A helical arginine gives this site its character: it is a positive charge on a surface otherwise rich in greasy side chains and strand backbone. It belongs to the target, a VRR-NUC domain-containing protein from Dyadobacter. The binder is a nanobody, a single antibody domain that reads its target mainly through three loops, CDR1 to CDR3.

Target sequence: MRRAAKADDNQPVIVKSFRQLGWTVAHTHMIGRGFPDIIASKHLPSGYRFTVVIEIKDGEKAKSAQALTPDEVVWKDAWQGEYKIINSIEAVAEYHNWVVREFG

Starting nanobody sequence: QVQLQESGGGLVQAGGSLRLSCAASGRIRRIYNAGWFRQAPGKEREFVAAVIFIIDSTYYADSVKGRFTISRDNAKNTVFLQMNSLKPEDTAVYYCAGYIEPEDSEDGDQTLYWGKGTQVTVSS

Co-folded model of the target and the binder:
């Protein structure tokens, strides 16, 4: 039973929220060395296949605990594609709506 | 049940080559990514290479770029690691790992699976 665990780990909830909005999600955290936590992709109504790498942080934690690590900063700065930091279910919904509006 | 099985390890002289294979078996709906990790005695397990299936992209640790190549055979659910220009510091147990969605899971659920590892020994 994981009721107490919602404060411990928000990644499963974030991933499920993306999937419920129609995104395909690949977990990539195991790569390490600043690599983002997941990659999400969605086939938009426009026909465009939108892909974004996502770093997941816990919005319930202090802002310092949500900061990118040095390895994550290096990785992010070298990446030329879509990159997003997501820290809550609300942020998932906001980002989804933005993507659909801007690229859909 | 889903299982990963490595093969192709062994003893090789410095400068030589080996090809590792990782076969995924069981009732698999989708493989999201797969990769190779290695662990030398007394060291932490470290990332070597990965292929991310949904974007068809590969990634490598700096220490192996240009020498190692990851590839896959989707028809056989198999991932390969071609290791060229091997050095003594490449000596390690090499593990296959991947995020795989079993057929009997919820749609989109994926679990990290690990193989048992295969020994690679590079002599000077």
């Amino acid at each position: 039973m994981r009721r107490a665990a919602k404060a411990d780990d928000n990644q499963p909830v974030i991933v499920k929220s993306f999937r419920q909005l129609g995104w395909t999600v690949a977990h990539t955290h195991m790569i390490g060395r600043g690599f983002p936590d997941i990659i999400a992709s969605k086939h938009l109504p426009s026909g465009y296949r939108f892909t974004v790498v996502i770093e997941i942080k816990d919005g319930e934690k202090a802002k310092s605990a949500q900061a990118l690590t040095p390895d994550e900063v290096v990785w992010k700065d070298a990446w030329q594609g879509e990159y997003k930091i997501i820290n809550s279910i609300e942020a998932v919904a906001e980002y989804h709506n933005w993507v659909v509006r801007e690229f859909g | 049940q889903v299982q990963l099985q490595e093969s192709g390890g062994g003893l090789v002289q410095a400068g030589g080559s080996l090809r590792l294979s990782c076969a995924a078996s069981g009732r698999i709906r989708r493989i999201y990514n797969a990769g190779w990790f290695r662990q030398a005695p007394g060291k932490e397990r470290e990332f070597v290479a990965a292929v991310i299936f949904i974007i068809d992209s590969t990634y490598y640790a700096d220490s192996v770029k240009g020498r190692f190549t990851i590839s896959r055979d989707n028809a056989k659910n198999t991932v390969f690691l071609q290791m060229n220009s091997l050095k003594p510091e490449d000596t390690a147990v090499y593990y296959c790992a991947g995020y795989i969605e079993p057929e009997d899971s919820e749609d989109g659920d994926q679990t990290l699976y690990w193989g048992k590892g295969t020994q690679v020994t590079v002599s000077s």

Residues are numbered sequentially along each chain, not by an antibody scheme. The arginine is the target's R19. Near it run the strand residues T24, V25, A26 and H27, then M30 and I31 on a helix, with I39 on another strand. In the starting nanobody, CDR3 holds R19 through a salt bridge from D109 and a backbone hydrogen bond from G108. CDR1 and CDR2 cover much of the greasy surface, and D62 pairs with the target's R33.

Both the structures and the binding verdicts below come from computation; none has been measured. Each candidate is compared with the working design, the best binder so far.

### Candidate 1: N33D

The binder with N33D is predicted to underperform the working design by a wide margin. N33, in CDR1, uses its side chain to hydrogen-bond the backbone of the target's H27. Aspartate is nearly the same size but carries a negative charge, which probably suits this spot poorly. The model settles on no reliable pose, so the new contacts cannot be read. N33 stays.

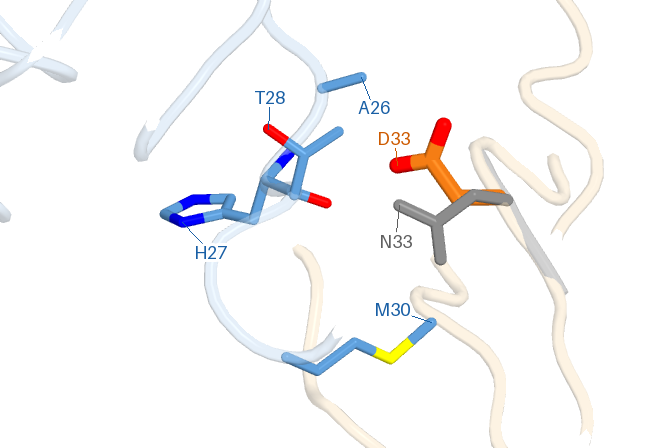
N33D, with the old side chain in gray, the new one in orange and the target's A26, H27, T28 and M30 in blue, laid onto the earlier design's pose. In every panel, a dashed line is a polar contact in that particular model; only those that persist from model to model count as bonds in the text.

### Candidate 2: Q110L

With Q110L installed, the binder is predicted to prove a far inferior one. Q110, in CDR3, hydrogen-bonds the backbone of the target's V25 and H27 through its side chain, and also rests against H27. Leucine is of similar size but cannot make those hydrogen bonds, a likely reason for the loss. No trustworthy arrangement emerges for the variant, and Q110 is kept.

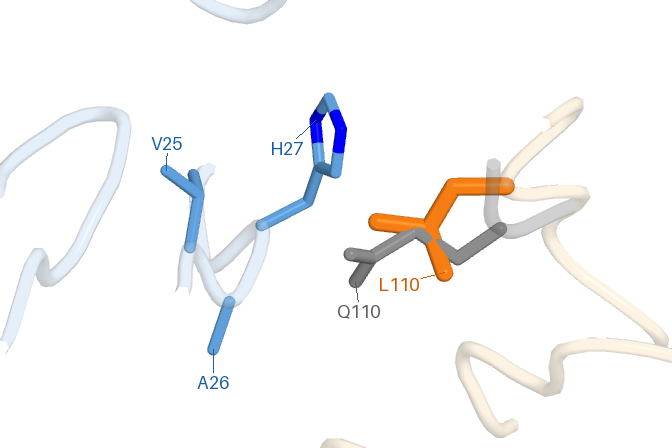
Q110L beside the target's V25, A26 and H27, laid onto the earlier design's pose.

### Candidate 3: N33I

If the binder takes on N33I, its engagement with the target will likely be enhanced. The side chain's hydrogen bond to the backbone of H27 goes, and I33 instead lies against the target's M30 and I31. Elsewhere, the binder's Y59 gains contact with I31 and a hydrogen bond to W75. The gain plausibly comes from placing a greasy side chain against greasy neighbors. N33I enters the working design.

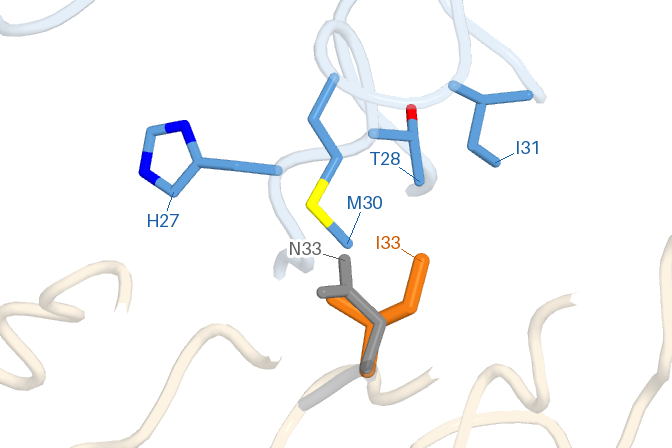
N33I beside the target's H27, T28, M30 and I31.

### Candidate 4: I55G

Following I55G, the target is predicted to be bound much worse than by the working design. I55, in CDR2, presses on the target's I39 and T51. Glycine has no side chain to replace that contact, and its added backbone freedom may also hurt. The predicted complex loses its definition, so nothing can be said of the contacts that remain. I55 is retained.

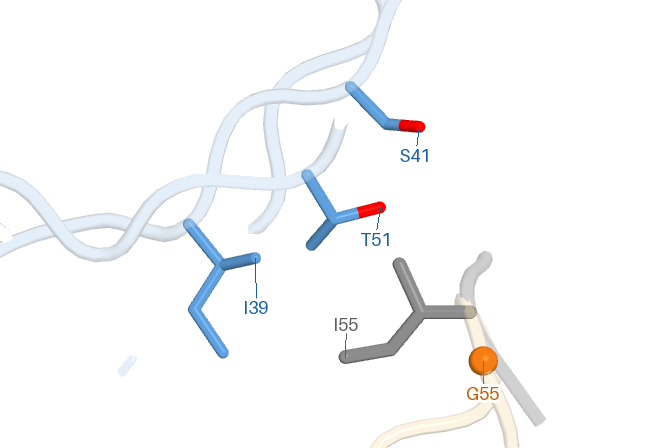
I55G beside the target's I39, S41 and T51, laid onto the earlier design's pose.

### Candidate 5: I33W

With I33W, the binder may well bind the target far less avidly, the model suggests. I33 sits against the target's M30 and I31, and tryptophan keeps the greasy character while adding a great deal of bulk. Size is therefore the likelier problem, although without a dependable pose the clash, if there is one, cannot be seen. The working design keeps I33.

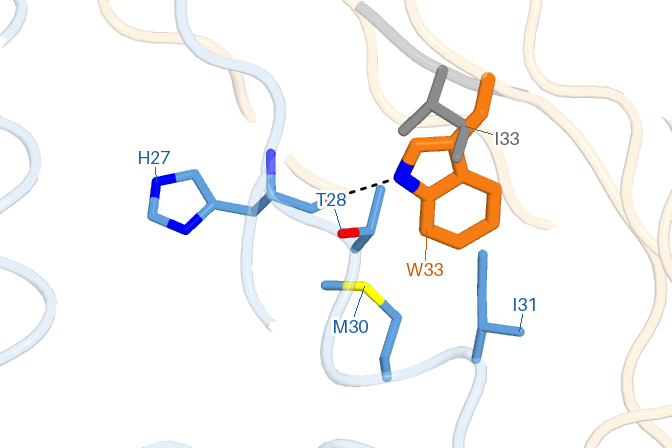
I33W beside the target's H27, T28, M30 and I31, laid onto the earlier design's pose.

### Candidate 6: I33V

The binder with I33V is predicted to match the working design. Valine, one carbon smaller, still meets the target's M30 but no longer I31. Other binder residues add contacts: Y99 touches T28 and hydrogen-bonds the backbone of M30, while L112 also reaches M30. These may offset the smaller side chain. With no predicted advantage, the replacement is not carried forward, and I33 remains.

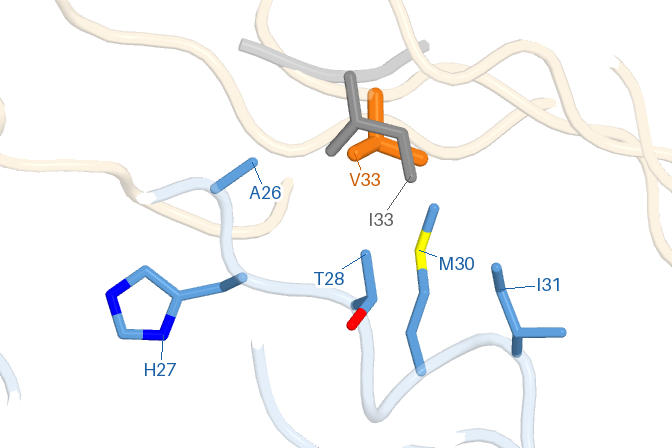
I33V beside the target's A26, H27, T28, M30 and I31.

### Candidate 7: Y32S

With Y32S installed, the binder is expected to prove a greatly inferior one. Y32, in CDR1, spreads its aromatic ring over the target's V25 and A26. Serine is small and polar, so it can cover little of that surface, which probably accounts for the drop. The prediction offers no firm pose to inspect. Y32 stays in place.

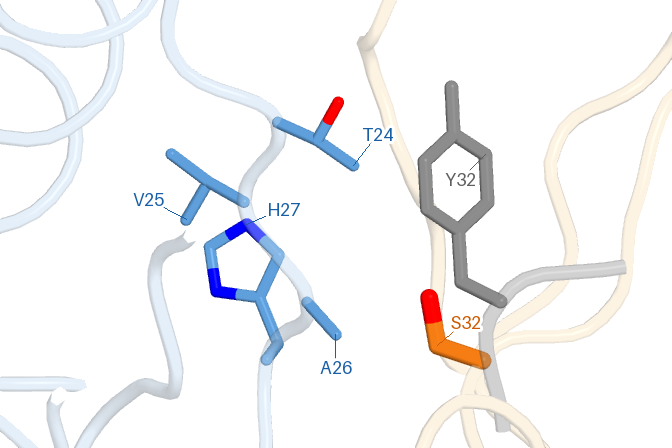
Y32S beside the target's T24, V25, A26 and H27, laid onto the earlier design's pose.

### Candidate 8: Q110D

If the binder takes on Q110D, its engagement with the target will likely be enhanced. The side chain gives up its hydrogen bonds to the backbone of V25 and H27 and forms a salt bridge with the target's R19. Y32 now also touches R19, and I33 touches T28, while I52 loses I39 and Y59 loses its hydrogen bond to W75. Pairing opposite charges is the probable source of the gain. Q110D joins N33I in the working design.

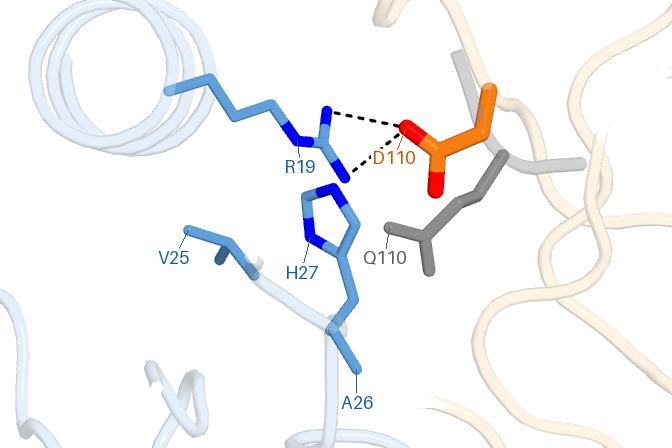
Q110D beside the target's R19, V25, A26 and H27.

### Candidate 9: L112V

Following L112V, the target is predicted to be bound much worse than by the working design. L112, in CDR3, makes only marginal contact with the target's M30, and valine is just slightly smaller. So modest a contact does not explain so large a loss, and the variant yields no secure pose that might. L112 is kept.

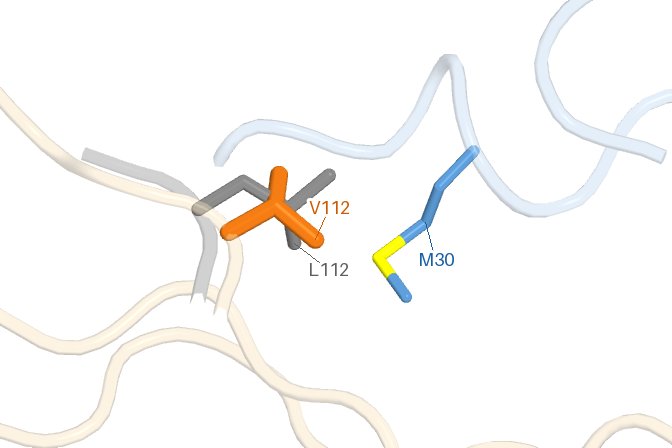
L112V beside the target's M30, laid onto the earlier design's pose.

### Candidate 10: I54Q

With I54Q, the binder may well bind the target less avidly, by the model's reckoning. I54, in CDR2, lies against the target's T24, V25 and A26; glutamine keeps only T24. The neighboring I52 picks up I39, but this does not rescue the candidate. A polar side chain is probably a poor match for V25 and A26. I54 remains.

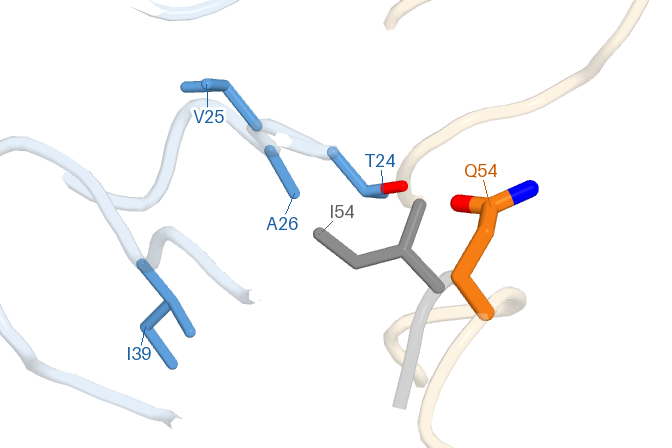
I54Q beside the target's T24, V25, A26 and I39.

### Candidate 11: I55T

The binder with I55T is predicted to underperform the working design. I55 packs against the target's I39, whereas threonine, smaller and more polar, only grazes I39 and T51. I52 gains contact with T28 and I39, apparently without making up the difference. Lost greasy surface is the likely cause, and the working design holds on to I55.

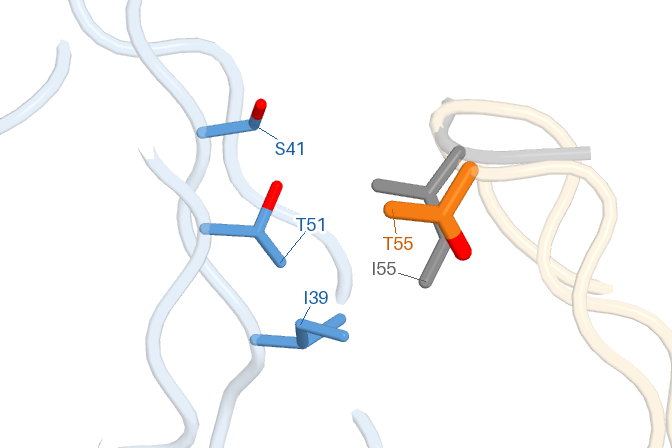
I55T beside the target's I39, S41 and T51.

### Candidate 12: G108Y

With G108Y installed, the binder is predicted to prove an inferior one. G108, in CDR3, hydrogen-bonds the target's R19 through its backbone. Tyrosine preserves that bond and lays its side chain on R19 as well, and I52 gains I39. On contacts alone the candidate looks richer, so they do not explain the loss. G108 is left unchanged.

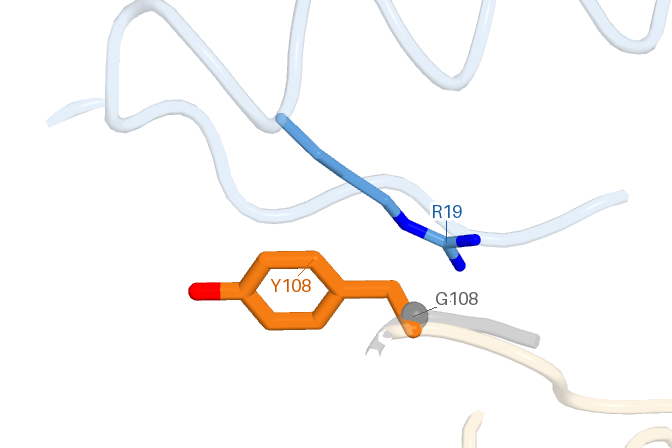
G108Y beside the target's R19.

### Candidate 13: I54L

If the binder takes on I54L, its engagement with the target will likely be badly impaired. Leucine has the same size and greasiness as isoleucine but a different shape, and here it keeps T24 while losing V25 and A26. The predicted pose also moves, and I52 gains T28 and I39. Side-chain shape may matter at this position, though the shift makes the cause hard to isolate. I54 stays.

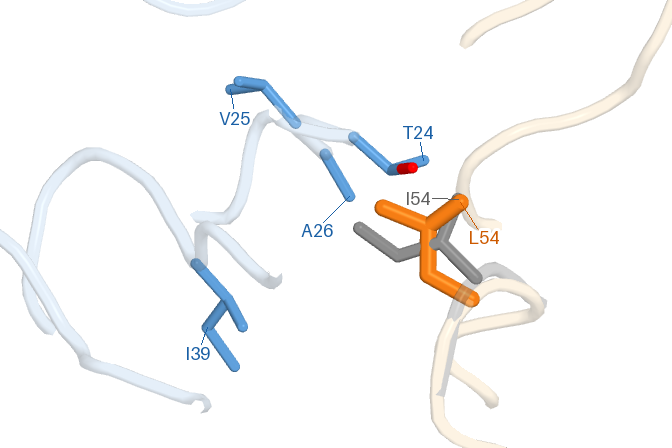
I54L beside the target's T24, V25, A26 and I39.

### Candidate 14: Y99E

Following Y99E, the target is predicted to be bound much worse than by the working design. Y99, in CDR3, packs against the target's H27, H29 and M30 and hydrogen-bonds H29. Glutamate retains only H27, and the binder settles into a shifted pose. Swapping an aromatic ring for a charged chain probably forfeits the contact with M30. Y99 is retained.

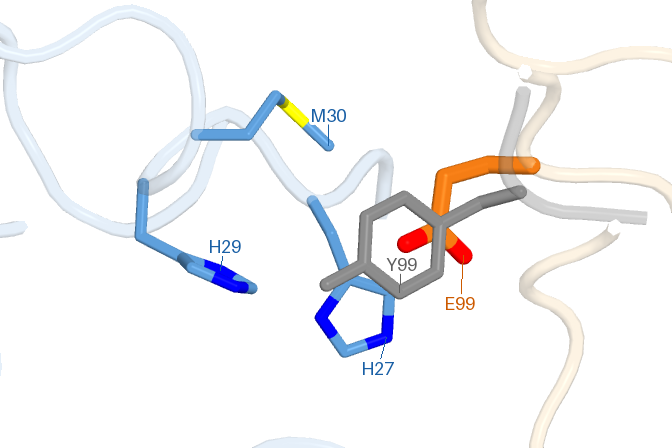
Y99E beside the target's H27, H29 and M30.

### Candidate 15: A97G

With A97G, the binder may well bind the target just as before, according to the prediction. A97, in CDR3, has only a glancing contact with the target's M30, and glycine has much the same. So small a change at so light a contact plausibly counts for little. Offering no predicted gain, it is not adopted.

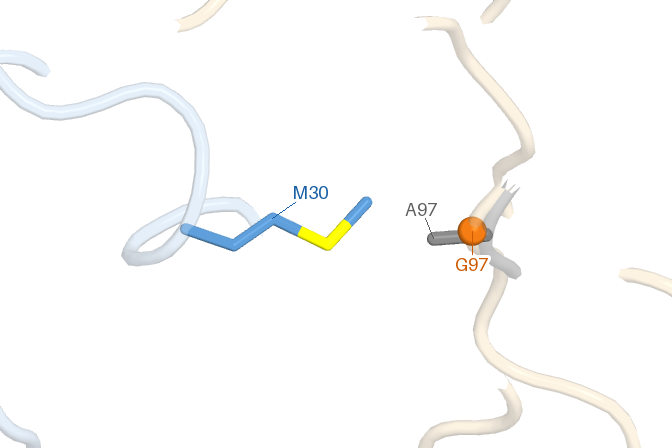
A97G beside the target's M30.

### Candidate 16: I54F

The binder with I54F is predicted to outbind the working design. Phenylalanine keeps the target's T24, V25 and A26 and extends to S41. Around it, Y32 exchanges V25 for T24, I33 gains A26, and I52 gains I39. The larger aromatic side chain probably covers more of the strand surface. I54F is carried forward alongside N33I and Q110D.

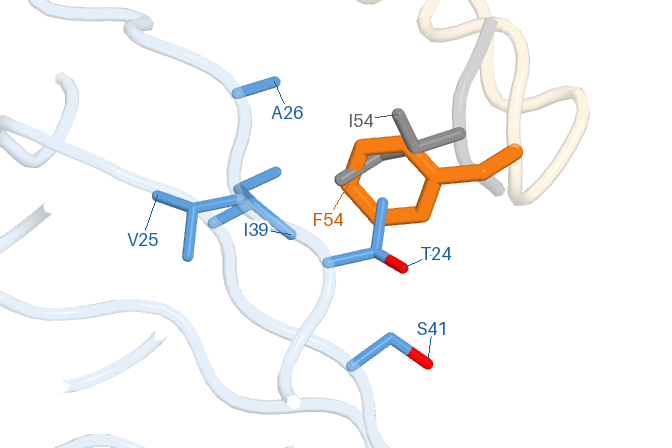
I54F beside the target's T24, V25, A26, I39 and S41.

### Candidate 17: A50L

With A50L installed, the binder is predicted to prove an inferior one. A50, in CDR2, only skims the target's I31, while leucine packs firmly on it. Yet Y59 loses its own contact with I31. The added bulk may simply displace a contact that was already serving well. A50 stays.

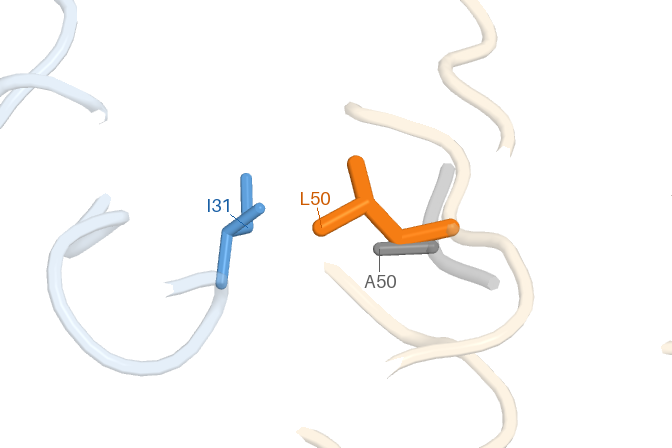
A50L beside the target's I31.

### The finished design

The best design carries N33I, Q110D and I54F, and is predicted to bind far better than the starting nanobody.

Final nanobody sequence: QVQLQESGGGLVQAGGSLRLSCAASGRIRRIYIAGWFRQAPGKEREFVAAVIFFIDSTYYADSVKGRFTISRDNAKNTVFLQMNSLKPEDTAVYYCAGYIEPEDSEDGDDTLYWGKGTQVTVSS

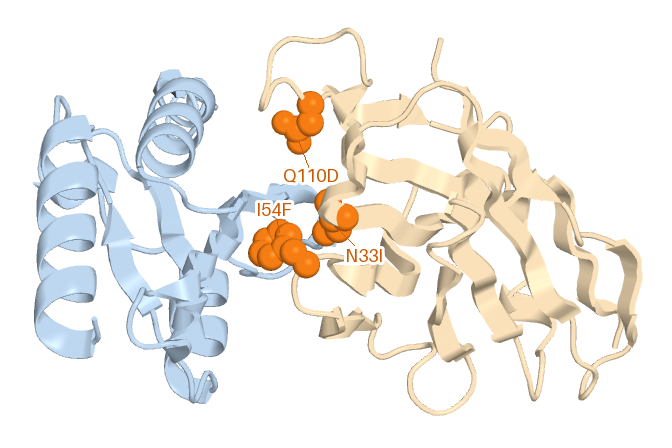
The whole final complex, with the target in pale blue, the binder in pale orange and the side chains that differ from the start as orange spheres.

### What this target wants from a binder

The predictions favor a binder that answers R19 with charge and the surface around it with well-fitted greasy and aromatic side chains. At position 110, aspartate serves best, pairing with R19; glutamine is workable, and leucine is to be avoided. G108 supports the same arginine through its backbone and is best left as glycine.

Position 33 favors a mid-sized greasy side chain against M30: isoleucine and valine are predicted to be equivalent, while aspartate and tryptophan fare badly. Position 54 favors phenylalanine over T24, V25, A26 and S41; isoleucine is acceptable, but glutamine and even leucine lose ground. Position 55 wants isoleucine's greasy bulk near I39, not threonine or glycine.

Y32 and Y99 are best kept aromatic, though each was tested with only one replacement. A50 is better small, leaving I31 to Y59, and A97 tolerates glycine. L112 should stay, for reasons the contacts do not reveal. Above all, the predictions warn against judging a replacement by its own new contacts alone: G108Y and A50L both add some, and both are expected to weaken binding.